Single replacements in a nanobody against a Streptomyces ABM domain-containing protein

The target was an ABM domain-containing protein from Streptomyces: MIARSWKVWTTVELAEQVAPYLERTGVGRARDTAGNQGAILMRRPAADGTVEFWLLTFWESEEAIRAFAGDDVGRAVLYPEDEAHFTRAAAEVDHFAVVTEG

The starting nanobody, numbered sequentially along its chain: QVQLVESGGGSVQAGGSLRLSCAASGSLSRINVLGWFRQAPGKEREGVAALFTRSGNTYYANSVKGRFTVSLDNAKNTVYLQMNSLKPEDTALYYCAAREEFDRDWENPEIYDYWGQGTQVTVSA

The predicted pose of the binder on its target:
Amino acid sequence: MIARSWKVWTTVELAEQVAPYLERTGVGRARDTAGNQGAILMRRPAADGTVEFWLLTFWESEEAIRAFAGDDVGRAVLYPEDEAHFTRAAAEVDHFAVVTEG
Amino acid sequence: QVQLVESGGGSVQAGGSLRLSCAASGSLSRINVLGWFRQAPGKEREGVAALFTRSGNTYYANSVKGRFTVSLDNAKNTVYLQMNSLKPEDTALYYCAAREEFDRDWENPEIYDYWGQGTQVTVSA
């Protein structure tokens, strides 16, 4: 199982809009892709006064990730509507082999 | 890696127009923000215009709104800055810049990953 880690930032004012937006887009589209095994969306205050959102998605294989993200699996999947929701978004995505689940 | 080369600068009388070009060597497909900056002698580099490549939306400094237009020709890998109704205050060295990550703070030169060497624009009274 592979974990795919991605982060975005928004203003305090927009944070309440961003959560349901990410639930529909990042989470929803990942969960609708064959081979997805879960998604976790988390948030915290960032040091610069923005709100950080962290999206973890879980995948059975790299092939499943390619079905979601395309051939450049290390790049984030971004949508035109992201501009209205984020102040900043990571372009690169980290991948981890899941060793243990608790 | 993206390399950026500006061209189209020159001298023009106030009220005139110029179109700057920024040719990219390398793919712009990984670029989320394209910006134009300018620096007059003795001043700090300031943001002029930006294009967000995912949405196609454009943004402008208040001093140039309604006079300048930024655009992207994907087929030519070229960013343009159309400058109309030029004023002596627009005299500066103009740079194009590119950023891989999306960042709404397009006016901040420190966020940009790639820079051109600049093209001079001089507007005489």
């Amino acid at each position: 199982m592979i974990a795919r880690s991605w982060k975005v930032w928004t203003t305090v004012e927009l944070a309440e809009q961003v959560a349901p937006y990410l639930e529909r887009t990042g989470v929803g589209r990942a969960r609708d892709t064959a081979g997805n095994q879960g998604a976790i969306l988390m948030r915290r205050p960032a040091a610069d006064g923005t709100v950080e959102f962290w999206l973890l998605t879980f995948w059975e294989s790299e092939e499943a990730i390619r079905a979601f993200a395309g051939d450049d699996v290390g790049r984030a999947v971004l949508y035109p509507e992201d501009e209205a929701h984020f102040t900043r978004a990571a372009a690169e995505v980290d991948h981890f082999a899941v060793v243990t689940e608790g | 890696q993206v390399q950026l080369v500006e061209s189209g600068g020159g001298s023009v009388q106030a009220g005139g127009s110029l179109r700057l070009s920024c040719a990219a060597s390398g793919s712009l497909s990984r670029i989320n923000v394209l910006g134009w900056f300018r620096q007059a002698p003795g001043k700090e580099r300031e943001g002029v215009a930006a294009l967000f490549t995912r949405s196609g939306n454009t943004y402008y400094a208040n001093s140039v709104k309604g006079r300048f237009t930024v655009s992207l020709d994907n087929a030519k890998n070229t960013v343009y800055l159309q400058m109309n109704s030029l004023k002596p205050e627009d005299t500066a060295l103009y740079y194009c810049a590119a950023r891989e990550e999306f960042d709404r703070d397009w006016e901040n030169p420190e966020i940009y990953d790639y820079w051109g060497q600049g093209t001079q624009v001089t507007v005489s009274a």

All structures were computed, and the effect of each replacement was inferred from those predictions rather than measured.

The first candidate, R104Y in CDR3, was predicted to be a weaker binder than the starting design. The arginine had hydrogen-bonded to the backbone of target E83 and F86 and lain against T87, with which it also shared a main-chain hydrogen bond. With tyrosine, the binder could not be placed reliably. A phenol probably cannot mimic a guanidinium group, which can donate to several carbonyls at once.

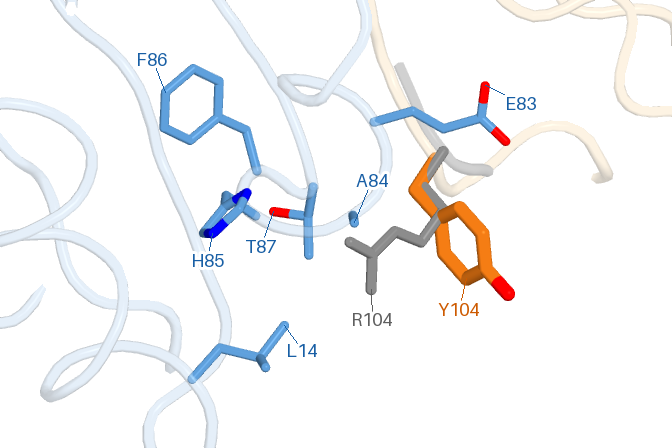
R104Y with target L14 and E83 to T87, showing the old side chain in gray, the new one in orange and target residues in blue. Dashes in these pictures mark polar contacts in a single prediction; some don't hold up in repeat predictions, and the text doesn't count them.

Relative to the running best, still the starting design, N32S in CDR1 left predicted binding about the same. Asparagine and serine both merely grazed target L78, so there was apparently little to lose.

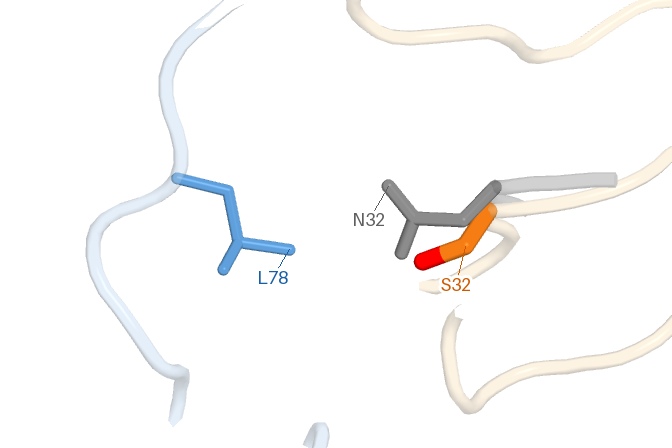
N32S beside target L78.

Predicted affinity was compromised by S55H in CDR2. The serine had hydrogen-bonded to target E83, and the histidine variant gave no dependable model of the complex. The ring may have been too bulky for a spot where a small hydroxyl reached the carboxylate.

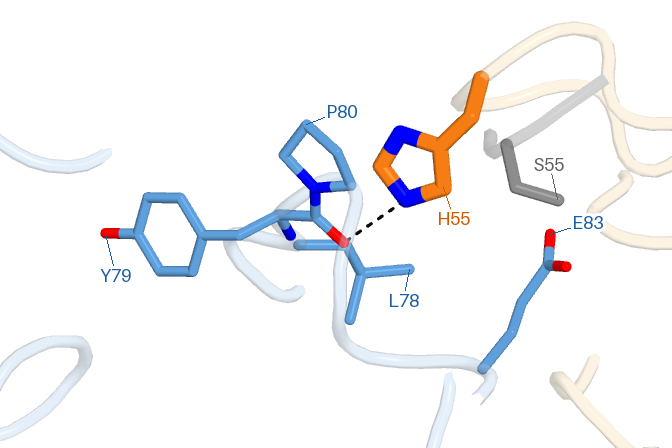
S55H with target L78, Y79, P80 and E83.

Following F52S, also in CDR2, computed affinity turned out lower. The phenylalanine had rested against target E83, and without it the binder's position became uncertain. Serine presumably offered too little surface to replace the ring.

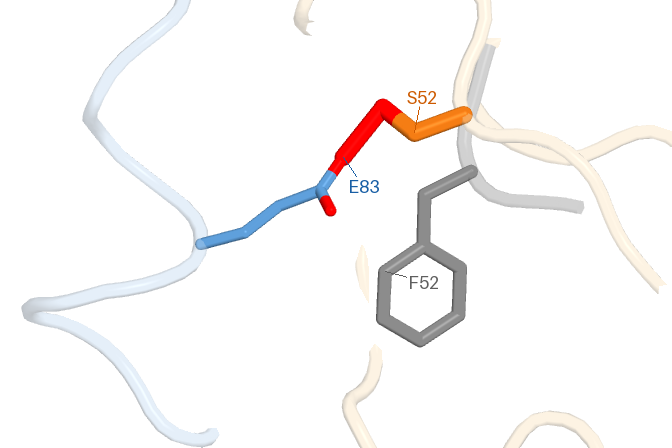
F52S beside target E83.

In the Y59A variant, the binder's modelled hold on the target was essentially unchanged. This CDR2 tyrosine had both hydrogen-bonded to and packed against target E83. Alanine made no lasting contact, and binder N57 lost its own packing on E83. The glutamate's other partners, binder S55 and N57, may have supplied enough hydrogen bonding.

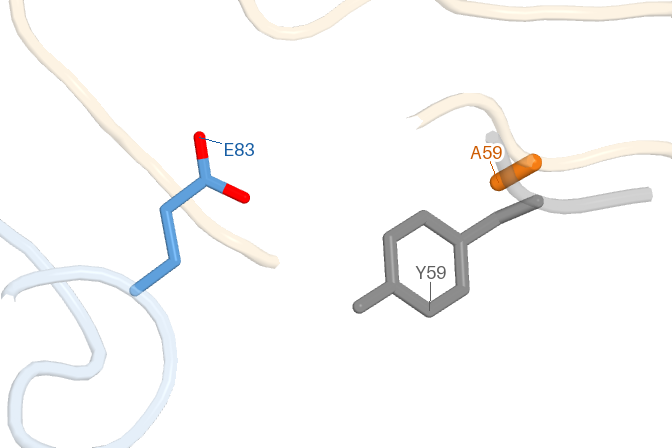
Y59A beside target E83.

Taken alone, N32Y was predicted to bind about as tightly as the running best. The tyrosine settled against target L78, which asparagine had only brushed, but the added contact brought no evident benefit. None of the replacements so far was kept.

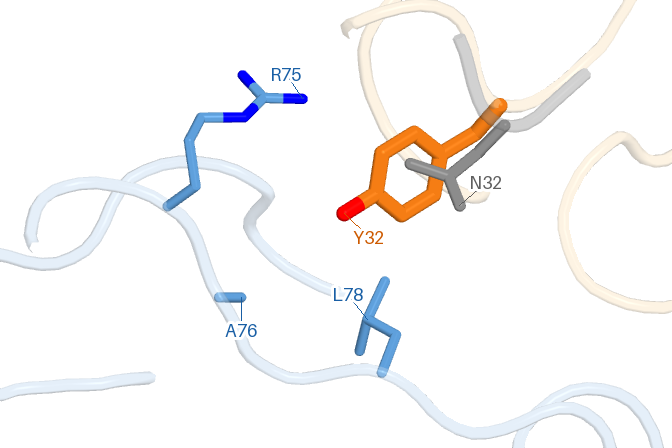
N32Y with target R75, A76 and L78.

The R54A variant, set against the running best, was a stronger binder in the prediction and took its place. The CDR2 arginine had packed against target L78, whereas alanine only lightly touched L78 and P80. The contacts alone did not explain the gain, though a long, charged side chain may have been costly to hold against this nonpolar patch.

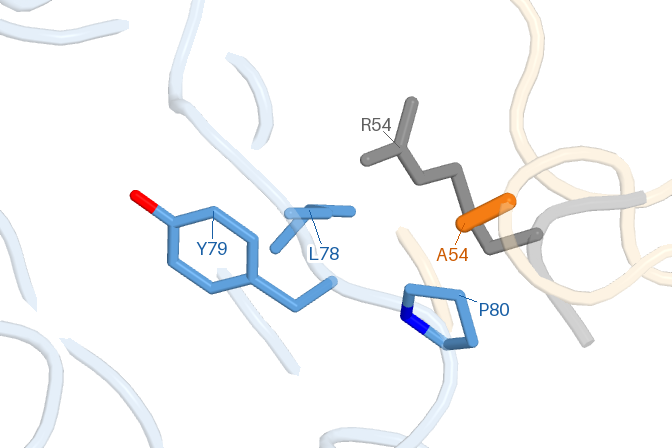
R54A with target L78, Y79 and P80.

Added to R54A, D103Y in CDR3 made an equivalent binder by prediction and was set aside. The aspartate had skimmed target T87 and R88. The tyrosine lay against R88, as aromatic rings often do with arginine, but that packing made no clear difference.

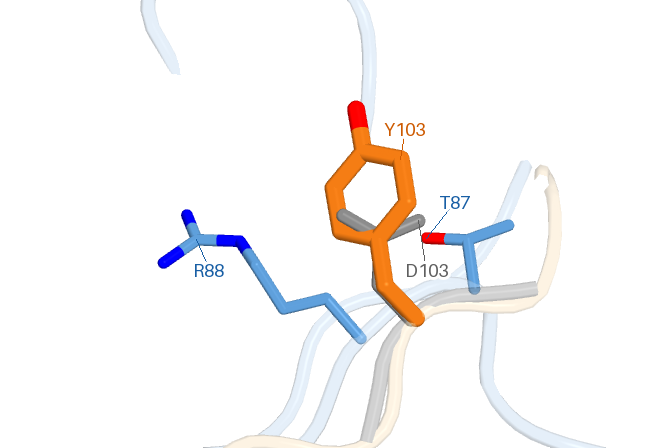
D103Y with target T87 and R88.

When N32S was tried on the R54A background, predicted affinity was unaltered. The asparagine here had faint contacts with target R75, L78 and A91, and serine retained only the one with L78. Binder E100 also ceased to sit near the like-charged target E92, without apparent reward. N32 stayed.

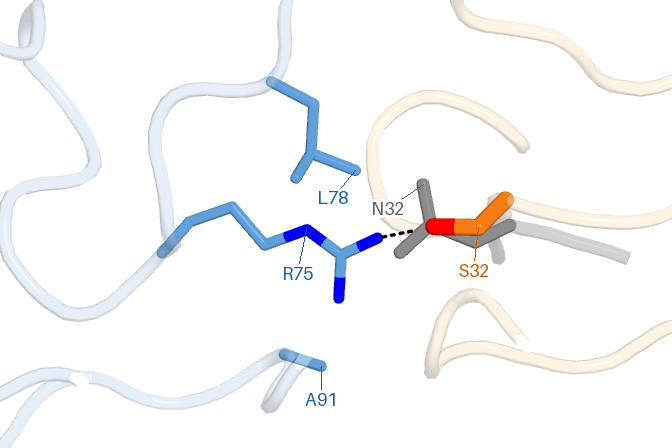
N32S with target R75, L78 and A91.

After R99A in CDR3, computed affinity came out higher. The arginine had just reached target R88, and alanine made no persistent contact. Binder E101, however, now formed a salt bridge with R88 and packed against both R88 and A89, while a salt bridge between binder R30 and target E92 was lost. Removing a positive charge near R88 plausibly freed E101 to pair with it. The running best now carried R54A and R99A.

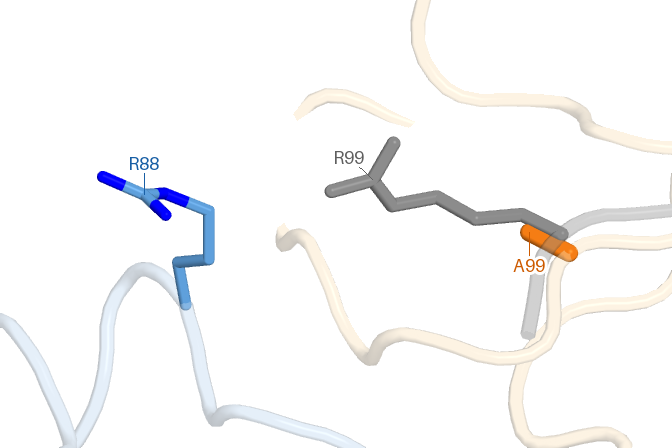
R99A beside target R88.

With R30S in CDR1, the predicted hold on the target was much the same. The arginine had formed a salt bridge with target D72 and packed against R75, which serine scarcely reached. Meanwhile binder E100 gained a salt bridge with R75, so one ion pair may have compensated for the other. R30 was retained.

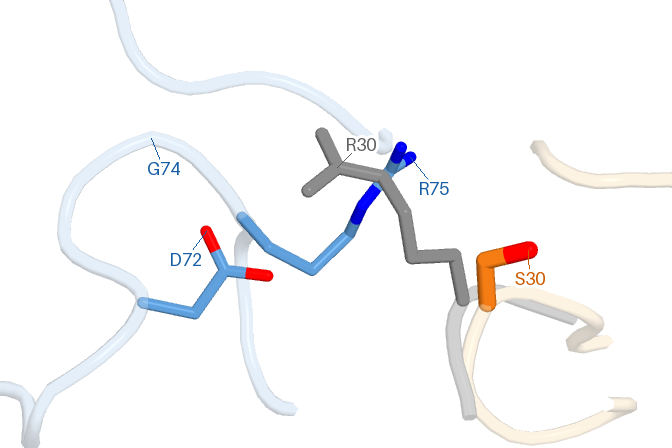
R30S with target D72, G74 and R75.

S55I was predicted to bind far less tightly than the running best. In this background the serine sat against target P80 as well as hydrogen-bonding to E83, and with isoleucine no reliable binding geometry emerged. A branched hydrocarbon cannot make that hydrogen bond and, like histidine, probably needed more room than was available.

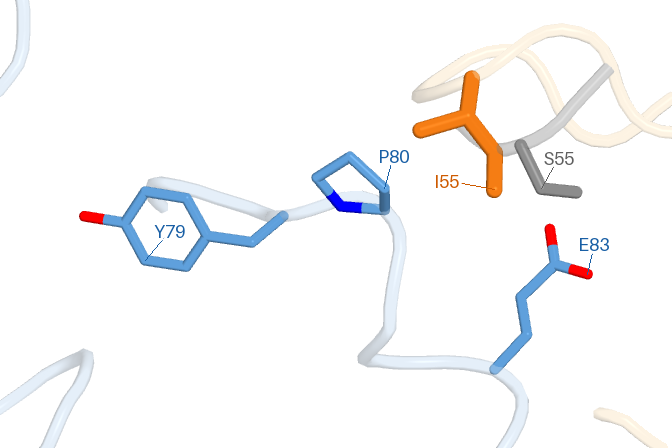
S55I with target Y79, P80 and E83.

D103Y, now set against the running best with both alanines, was a stronger predicted binder. The aspartate had packed against target R88, and the tyrosine both packed against it and hydrogen-bonded to it. Binder E100 gained a salt bridge with target R75, and binder R104 a hydrogen bond to the backbone of target A84, although binder E101 lost its packing on R88 and A89. Since the same replacement had been neutral before R99A, its benefit seemed to depend on that change, perhaps through easier access to R88. It joined the running best.

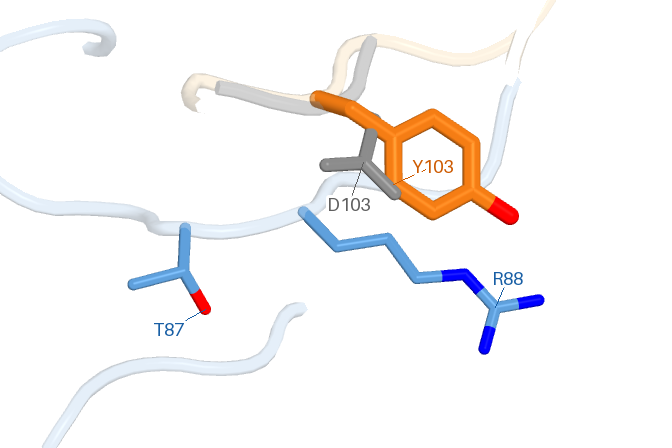
D103Y with target T87 and R88, in the binder carrying R54A and R99A.

Relative to that design, F102M in CDR3 gave a comparable binder in the prediction and was not adopted. The phenylalanine had spread across target L78, E83 and F86 to A89. Methionine packed against D82, E83, F86 and A89 and preserved the main-chain hydrogen bond with A89. Binder N57 lost its packing on E83, and binder R104 its hydrogen bonds to the E83 and F86 backbone. A flexible hydrophobic side chain seemed adequate, though the contacts did not show why those losses cost so little.

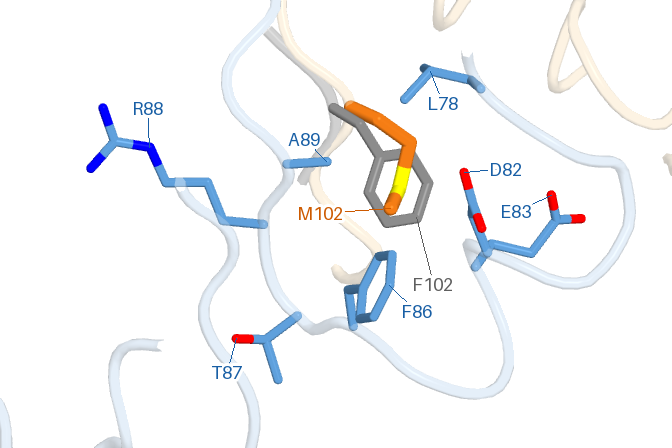
F102M with target L78, D82, E83 and F86 to A89.

Predicted affinity was severely compromised by F52L, which was discarded. Leucine still packed against target E83, as phenylalanine had. Farther away, target R75 lost its salt bridge with binder E100, gained a hydrogen bond involving the backbone at binder S29, and was no longer close to the like-charged binder R30. These shifts hardly accounted for so large a drop. Together with F52S, the result suggested that the aromatic ring itself mattered, perhaps in supporting the surrounding loops.

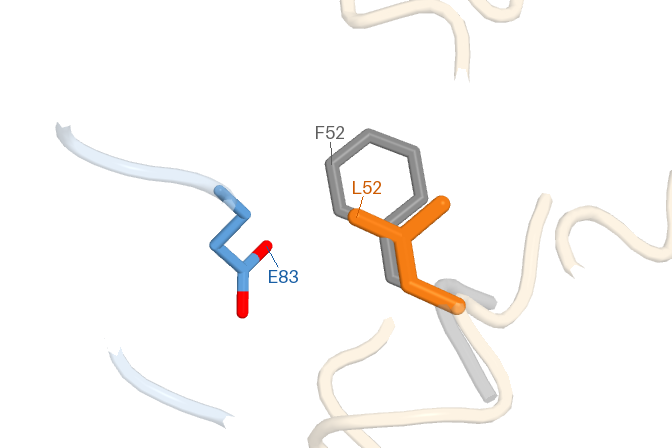
F52L beside target E83.

Following S55Y, computed affinity turned out far lower, and serine was kept. The tyrosine packed against target L78, Y79 and P80 and hydrogen-bonded to the L78 backbone, but gave up serine's bond to E83. Binder N32 and F102 both lost their packing on L78, and binder E100 its salt bridge with target R75. As suspected for histidine and isoleucine, the extra bulk seemed to disturb the fit.

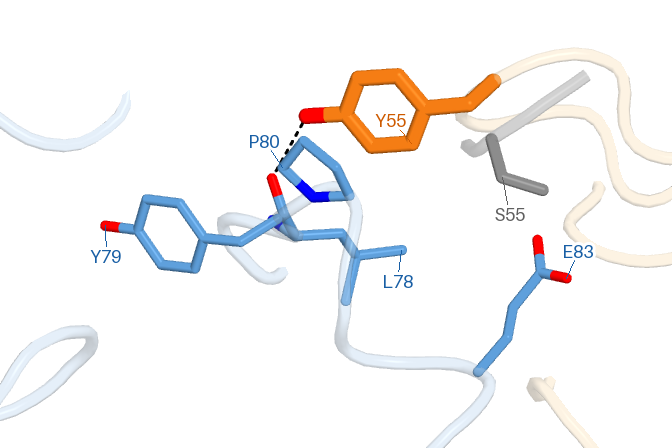
S55Y with target L78, Y79, P80 and E83.

The best design overall carried R54A, R99A and D103Y. It had a confidently modelled interface and was predicted to bind far better than the starting nanobody: QVQLVESGGGSVQAGGSLRLSCAASGSLSRINVLGWFRQAPGKEREGVAALFTASGNTYYANSVKGRFTVSLDNAKNTVYLQMNSLKPEDTALYYCAAAEEFYRDWENPEIYDYWGQGTQVTVSA

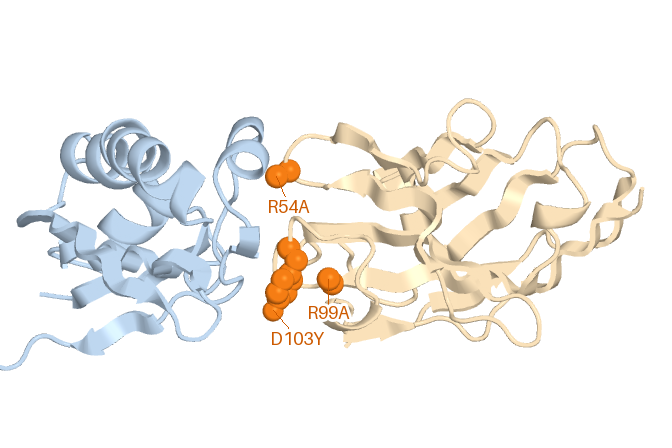
The final complex, with the target in pale blue, the binder in pale orange and the side chains that differ from the start as orange spheres.

The predictions favor a binder that holds target E83 with CDR2 and runs CDR3 along target F86 to A89. In the binder, they favor an aromatic ring at 52, a small hydrogen-bonding serine at 55, and arginine at 104 to engage the target backbone. Position 102 accepted either phenylalanine or methionine. Target R88 appears best served by glutamate at binder 101 and tyrosine at 103, with alanine at 99. Binder positions 30, 32 and 59 tolerated the replacements tried. The predictions argue against arginine at 54 or 99, serine or leucine at 52, tyrosine at 104, and bulk at 55, even when it adds contacts of its own.